User: What chemical problem does a binder face on wheat heavy metal-associated isoprenylated plant protein 7-like isoform X1?

Expert: The site is largely helical and mixes positively charged lysines with exposed hydrophobic side chains. A binder has to cover the greasy parts without burying charges that lack partners. All structures and effects here are computed, not measured, with each effect coming from a comparison of predicted interfaces.

User: The target sequence is: MGEQCFLFAAPKEQKESEKEESAEEPRDISLKVDMDCQGCAKKVEKSLLIFEGVENVRANSQPKTVVVKSRTADPTKVCERVQRKTKRRVELISPIHPPPP

The starting minibinder is: PIPVEQMSEEELMREAEAMFNFIDRLEEEIRELEKKAGGKGRPSKRLRRKRRIRREMMRMFDYVLEYFLRKRRQQ

The two are predicted to dock like this:
């Protein structure tokens, strides 16, 4: 344990596109996340606040639910990021874009 | 002490992400130790030390996160 987390080279991606008014209000993205520790829900909540496009996050350990408010974030990508970052079981509850049968 | 006032928004984001990953690994180690103790009894010296480190890292993470959000809002 002799190494500390240091700043890494930050990929600077300036996506300054024209502001489209495609969404007037943020949409709710609901996830089921396996959060068993007392601080886990708050950690997840705060880590998602650094995700691009996220405006608000609420995480509760009971029920094991995370609600993300965003106008622009893709629900599938949010789910994938949370699963990748937490390495826990994550289910996208809503909204869902099921493929056709 | 982290020099947040001199850091760009991207640098703050990367630091917060690194702290998140560190805390997540630490919490896994804590869960393993708690599981071995059966959830009862006096916590070991190792477990107490890891819990203290987690608290300290969470405070640092909160500090960096707050400054990041402040900078993002100013833009």
């Amino acid at each position: 344990m002799g190494e500390q987390c240091f700043l890494f080279a930050a990929p600077k991606e300036q996506k300054e596109s024209e502001k489209e008014e495609s969404a007037e209000e943020p949409r709710d993205i609901s996830l089921k996340v396996d959060m068993d520790c007392q601080g886990c829900a708050k950690k997840v909540e705060k880590s998602l606040l650094i995700f691009e496009g996220v405006e608000n996050v609420r995480a509760n350990s009971q029920p094991k639910t995370v609600v993300v408010k965003s106008r622009t974030a893709d629900p599938t990508k949010v789910c994938e990021r949370v699963q990748r970052k937490t390495k826990r079981r994550v289910e996208l509850i809503s909204p869902i874009h099921p493929p056709p049968p | 002490p982290i020099p947040v006032e001199q850091m760009s928004e991207e640098e703050l984001m990367r630091e917060a992400e690194a702290m998140f990953n560190f805390i997540d690994r630490l919490e896994e180690e804590i869960r393993e130790l708690e599981k071995k103790a059966g959830g009862k009894g006096r916590p070991s010296k190792r477990l107490r030390r890891k819990r203290r480190i987690r608290r300290e890292m969470m405070r640092m993470f909160d500090y960096v996160l707050e400054y990041f959000l402040r900078k993002r809002r100013q833009q």

Each variant is compared with the incumbent, the leading design at that point. What does L65E, in the binder's second helix, do?

Expert: It is predicted to diminish binding. L65 lies against the target's K46 and L49, whereas the glutamate variant cannot be placed reliably, so its contacts are unknown. An acid might seem to suit a lysine, but it probably pays too much to shed water beside a leucine. L65 stays.

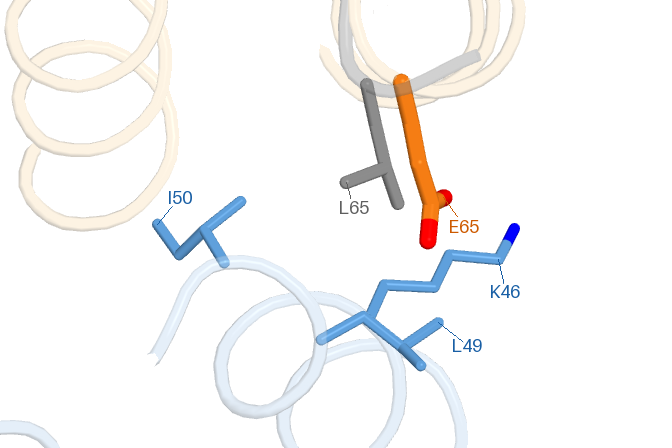
L65E, overlaid on the earlier pose near target K46, L49 and I50, with the old side chain gray, the new one orange and target residues blue. The close-ups each come from a single predicted structure, whose polar contacts are dashed; the discussion ignores those that don't recur across predictions.

User: What about E11K, in the first helix?

Expert: The swap is predicted to be tolerated, with no real gain. Neither residue touches the target consistently, which probably explains why reversing the charge matters so little. The incumbent stands.

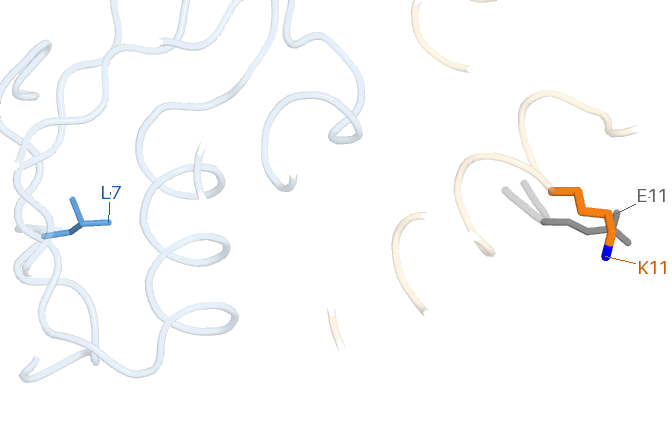
E11K, shown with target L7.

User: And F68V, in the second helix?

Expert: The calculation is essentially indifferent. F68 rests on the target's I50, and the shorter valine loses that contact. However, the pose shifts, bringing binder M13 against target E52 and binder D24 against target K43. These contacts may offset the loss. F68 is retained.

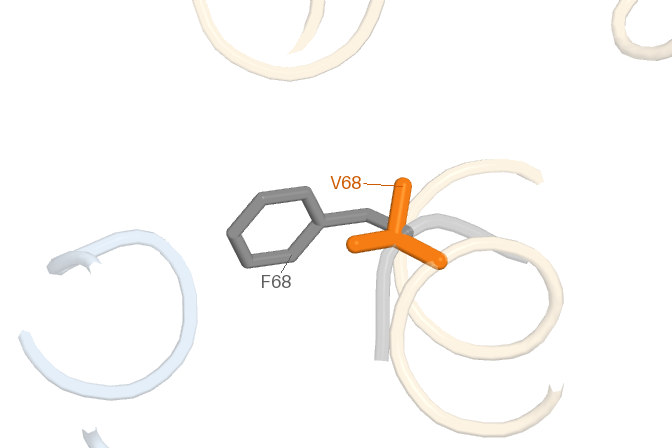
F68V, with the old binder overlaid on the new pose and no target residue near enough to draw.

User: How does E27D, in the first helix, fare?

Expert: It is predicted to boost binding. E27 both leans on the target's K43 and forms a salt bridge with it, while aspartate keeps only the bridge. The contacts alone don't explain the gain, though a shorter acid may give up less flexibility to hold the same charge pair. E27D enters the incumbent.

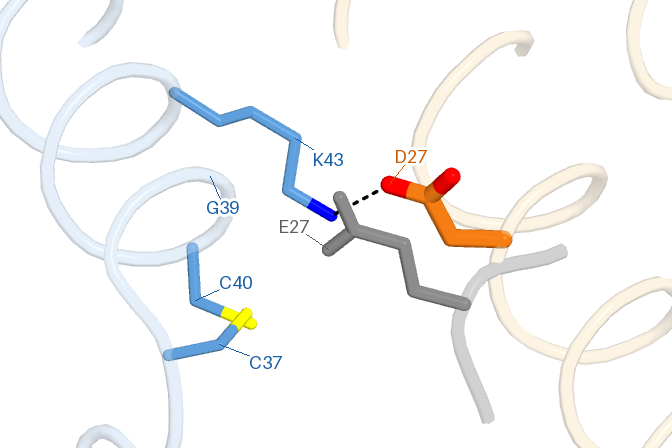
E27D, with target C37, G39, C40 and K43.

User: What happens with E17Q, on the same helix?

Expert: The calculation disfavors it. In the incumbent, E17 sits against the target's I50, but the glutamine variant yields no trustworthy pose. The two side chains have similar shapes, so the lost charge is the likely cause. E17 does pair with target R81 and K85 in the starting design, although those bridges are not evident in the incumbent. E17 stays.

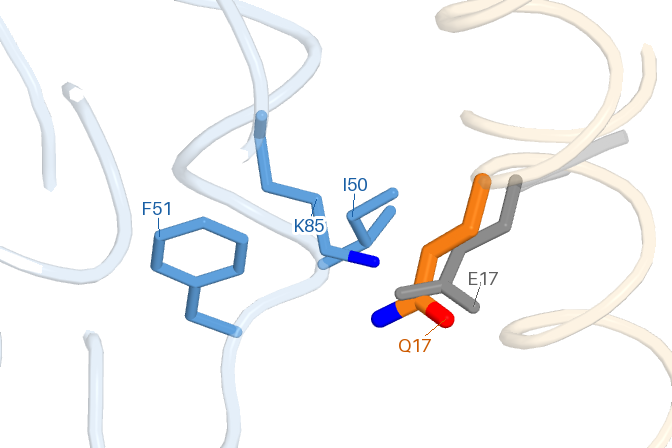
E17Q, with target I50, F51 and K85.

User: And K35R, further along?

Expert: Predicted binding is about unchanged. Neither lysine nor arginine finds a lasting partner on the target, and the positive charge is preserved. The swap is not carried forward.

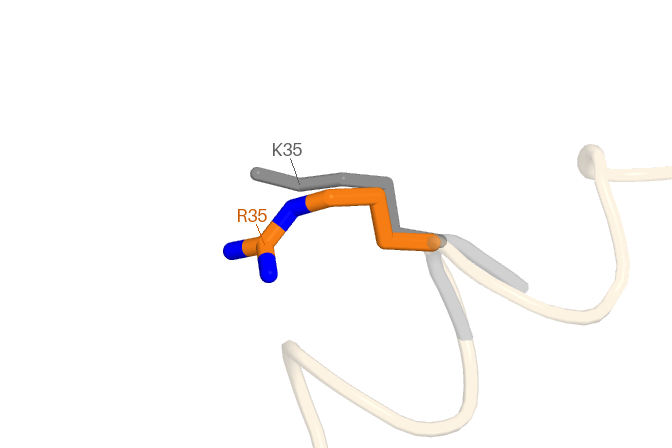
K35R, with no target residue within drawing range.

User: What does A16H, in the first helix, do?

Expert: It is predicted to boost binding greatly. Both alanine and histidine touch the target's I50, but the ring offers more surface and plausibly fills space that a methyl group leaves empty. The surroundings change too: binder E17 leaves I50, binder R72 loses hydrogen bonds to the backbone of target L49 and F51, and binder R54 approaches the like-charged target K43. The gain comes despite these apparent costs, and the incumbent now carries A16H/E27D.

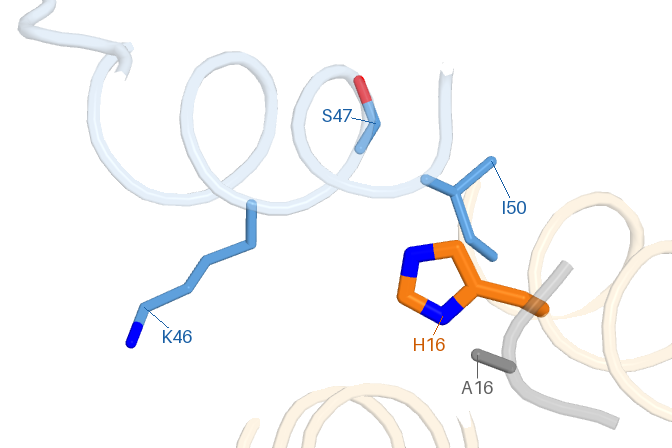
A16H, with target K46, S47 and I50.

User: How about L69V, in the second helix?

Expert: This swap is predicted to be severely damaging. Leucine and valine both meet the target's L49, so the contacts don't account for such a drop. Valine is shorter, branches next to the backbone and is less comfortable in a helix, any of which could spoil the fit. L69 remains.

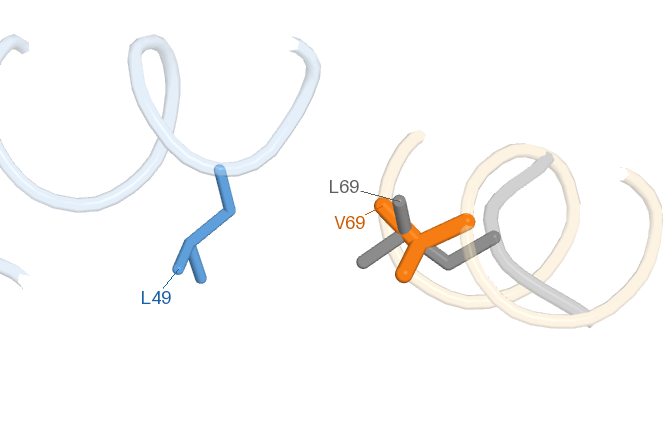
L69V beside target L49, with the old binder overlaid on the new pose.

User: What about D24N, in the first helix?

Expert: It is predicted to be tolerated, without advantage. D24 forms salt bridges with the target's K43 and R88. Asparagine instead hydrogen-bonds to K43 and the backbone of target K85. Meanwhile, binder M58 gains contact with target K42, and binder I23 loses K43. Neutral hydrogen bonds seem able to stand in for the charge pairs here. The incumbent keeps D24.

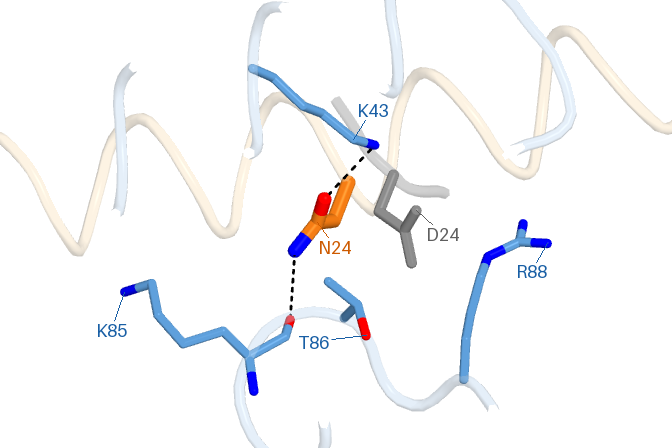
D24N, with target K43, K85, T86 and R88.

User: And F68W?

Expert: Tryptophan is disfavored by the calculation. Like phenylalanine, it lies on the target's I50. Binder H16 gains contact with target S47, but binder M13 comes away from I50 and binder L65 from target L49. Since valine is tolerated here, the trouble is probably excess bulk disturbing the neighbors. F68 stays.

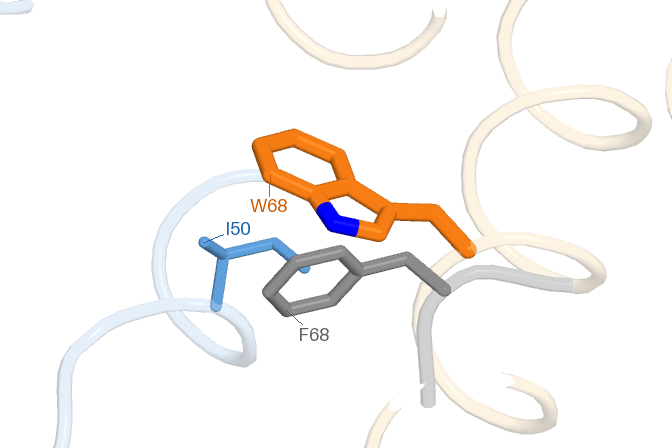
F68W, next to target I50.

User: What comes of N21D, in the first helix?

Expert: The calculation shows no clear preference. N21 only grazes the target's K87, while aspartate forms a salt bridge with it. That lysine is in a loop, and an exposed charge pair may earn little more than it costs in lost hydration. The swap is not adopted.

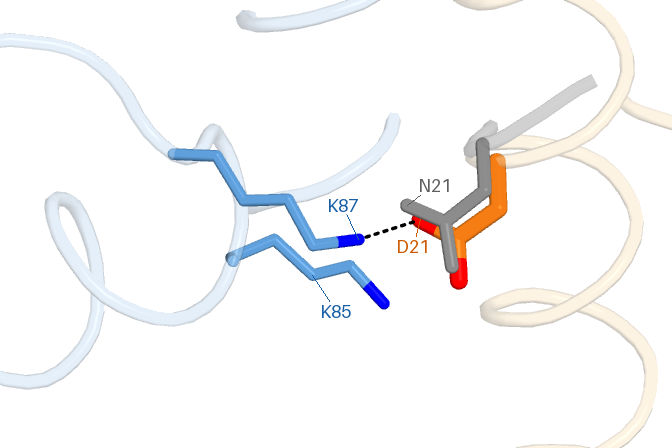
N21D, with target K85 and K87.

User: What does L65F do?

Expert: It is predicted to diminish binding. Phenylalanine keeps leucine's contacts with the target's K46 and L49. Binder R72 gains a hydrogen bond to the backbone of target F51, but binder M13 loses target I50, and binder R54 loses its hydrogen bond to the backbone of target G39. Together with L65E, this suggests that the position needs both hydrophobicity and a leucine-like shape. L65 is kept.

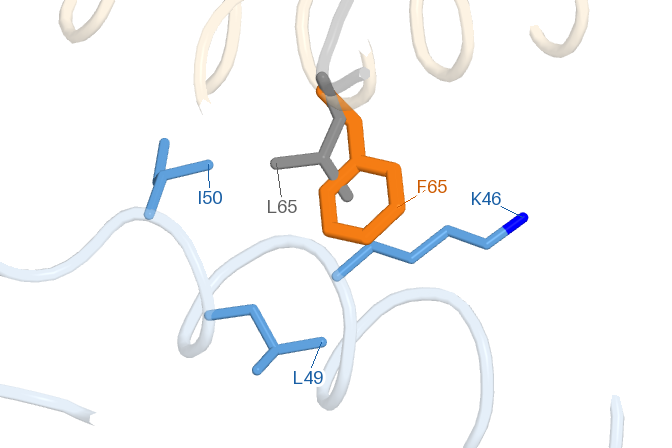
L65F, with target K46, L49 and I50.

User: And H16S?

Expert: The calculation strongly disfavors it. Histidine rests against the target's I50, whereas serine hardly reaches it, and binder L65 also loses target L49. Alanine and serine both fall far short of histidine, which suggests that this position needs enough bulk to cover I50. H16 stays.

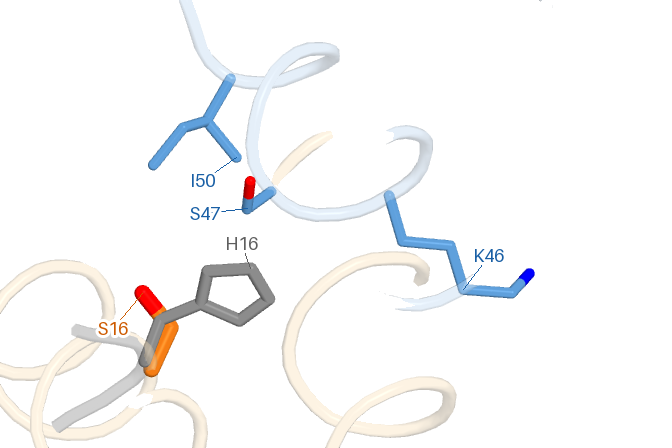
H16S, with target K46, S47 and I50.

User: How does L69F fare?

Expert: It is predicted to be damaging, though less so than valine. The ring still touches the target's L49, so again the contacts offer no explanation. With both a smaller and a larger hydrophobic residue disfavored, leucine's particular shape seems to matter. The incumbent is unchanged.

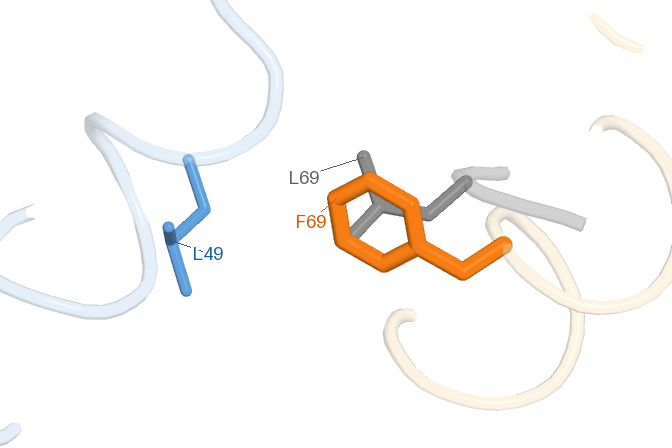
L69F, next to target L49.

User: What about R31A, in the first helix?

Expert: Predicted binding hardly moves. R31 forms a salt bridge with the target's D36, and alanine has no persistent contact. The bridge lies at the edge of the site and apparently contributes little. R31 is left in place.

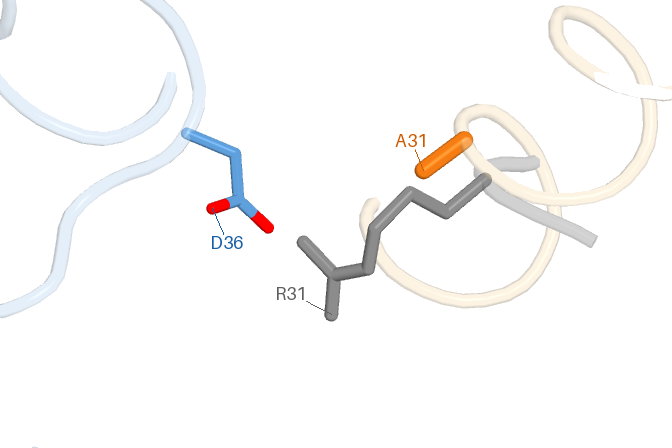
R31A, with target D36.

User: And R72I, near the end of the second helix?

Expert: A large loss of binding is predicted. In the incumbent, R72 hydrogen-bonds to the backbone of the target's I50. Isoleucine has no side-chain donor and makes no stable contact. Binder H16 also loses I50, and binder L65 loses target L49, so the arginine may act as a tether that keeps the hydrophobic patch seated. R72 stays.

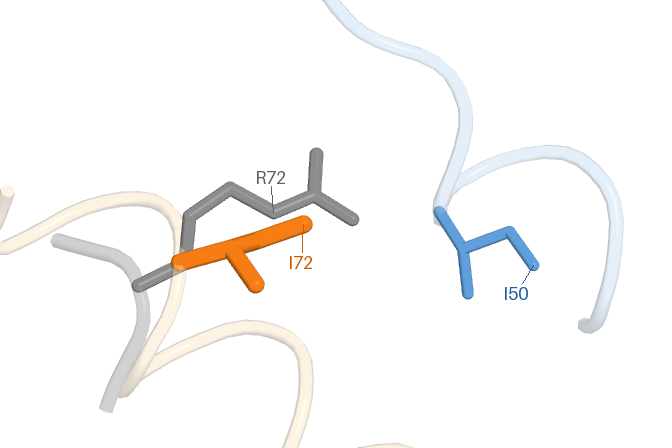
R72I near target I50, with the old binder overlaid on the new pose.

User: What does F20Y, in the first helix, do?

Expert: It is predicted to be advantageous. F20 lies against the target's K43, S47 and T86. Tyrosine keeps K43 and S47, trades T86 for K85, and hydrogen-bonds to the K85 backbone. The added hydroxyl probably explains the gain, supplying a polar anchor while the ring goes on covering the surface. F20Y joins the incumbent.

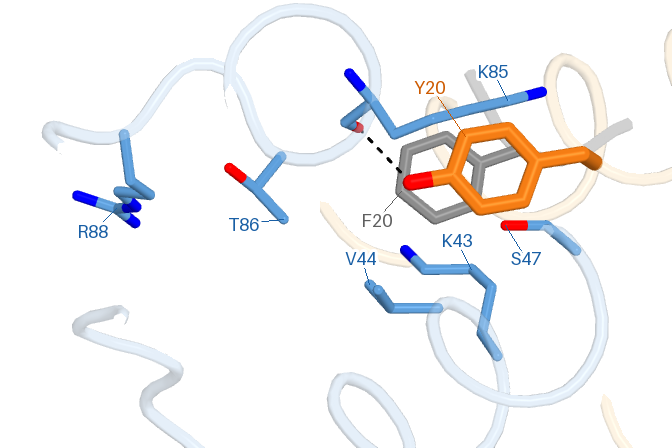
F20Y, with target K43, V44, S47, K85, T86 and R88.

User: Which design leads overall?

Expert: The binder carrying A16H/F20Y/E27D has a confidently modelled interface and is predicted to bind far better than the start. Its sequence is: PIPVEQMSEEELMREHEAMYNFIDRLDEEIRELEKKAGGKGRPSKRLRRKRRIRREMMRMFDYVLEYFLRKRRQQ

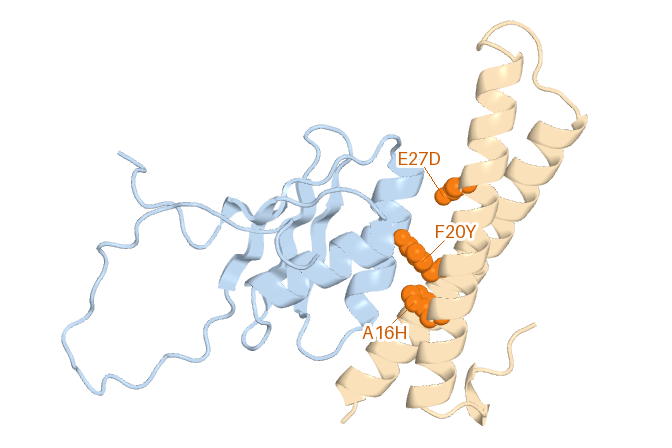
The final complex, with the target pale blue, the binder pale orange and the side chains that differ from the start as orange spheres.

User: What does this target want from a binder?

Expert: The predictions favor well-fitted cover for the target's L49 and I50, supplied by binder M13, H16, L65 and F68. Position 16 does best with histidine's bulk, and position 65 with leucine. Leucine is also preferred at 69, although it is not a clear contact in the final model.

They also favor hydrogen bonds to the target's backbone, from binder Y20 to K85 and from binder R72 to I50. Around target K43, aspartate is preferred to glutamate at binder position 27, while 24 accepts aspartate or asparagine. Binder F61 and D62 meet target K46 with a ring and an acid, though neither is varied here.

The calculations argue against an acid at 65, larger rings at 65, 68 or 69, valine at 69, small residues at 16, isoleucine at 72 and, with less structural certainty, glutamine at 17. Swaps at 11, 21, 31 and 35 make little predicted difference, even when they add or remove a salt bridge.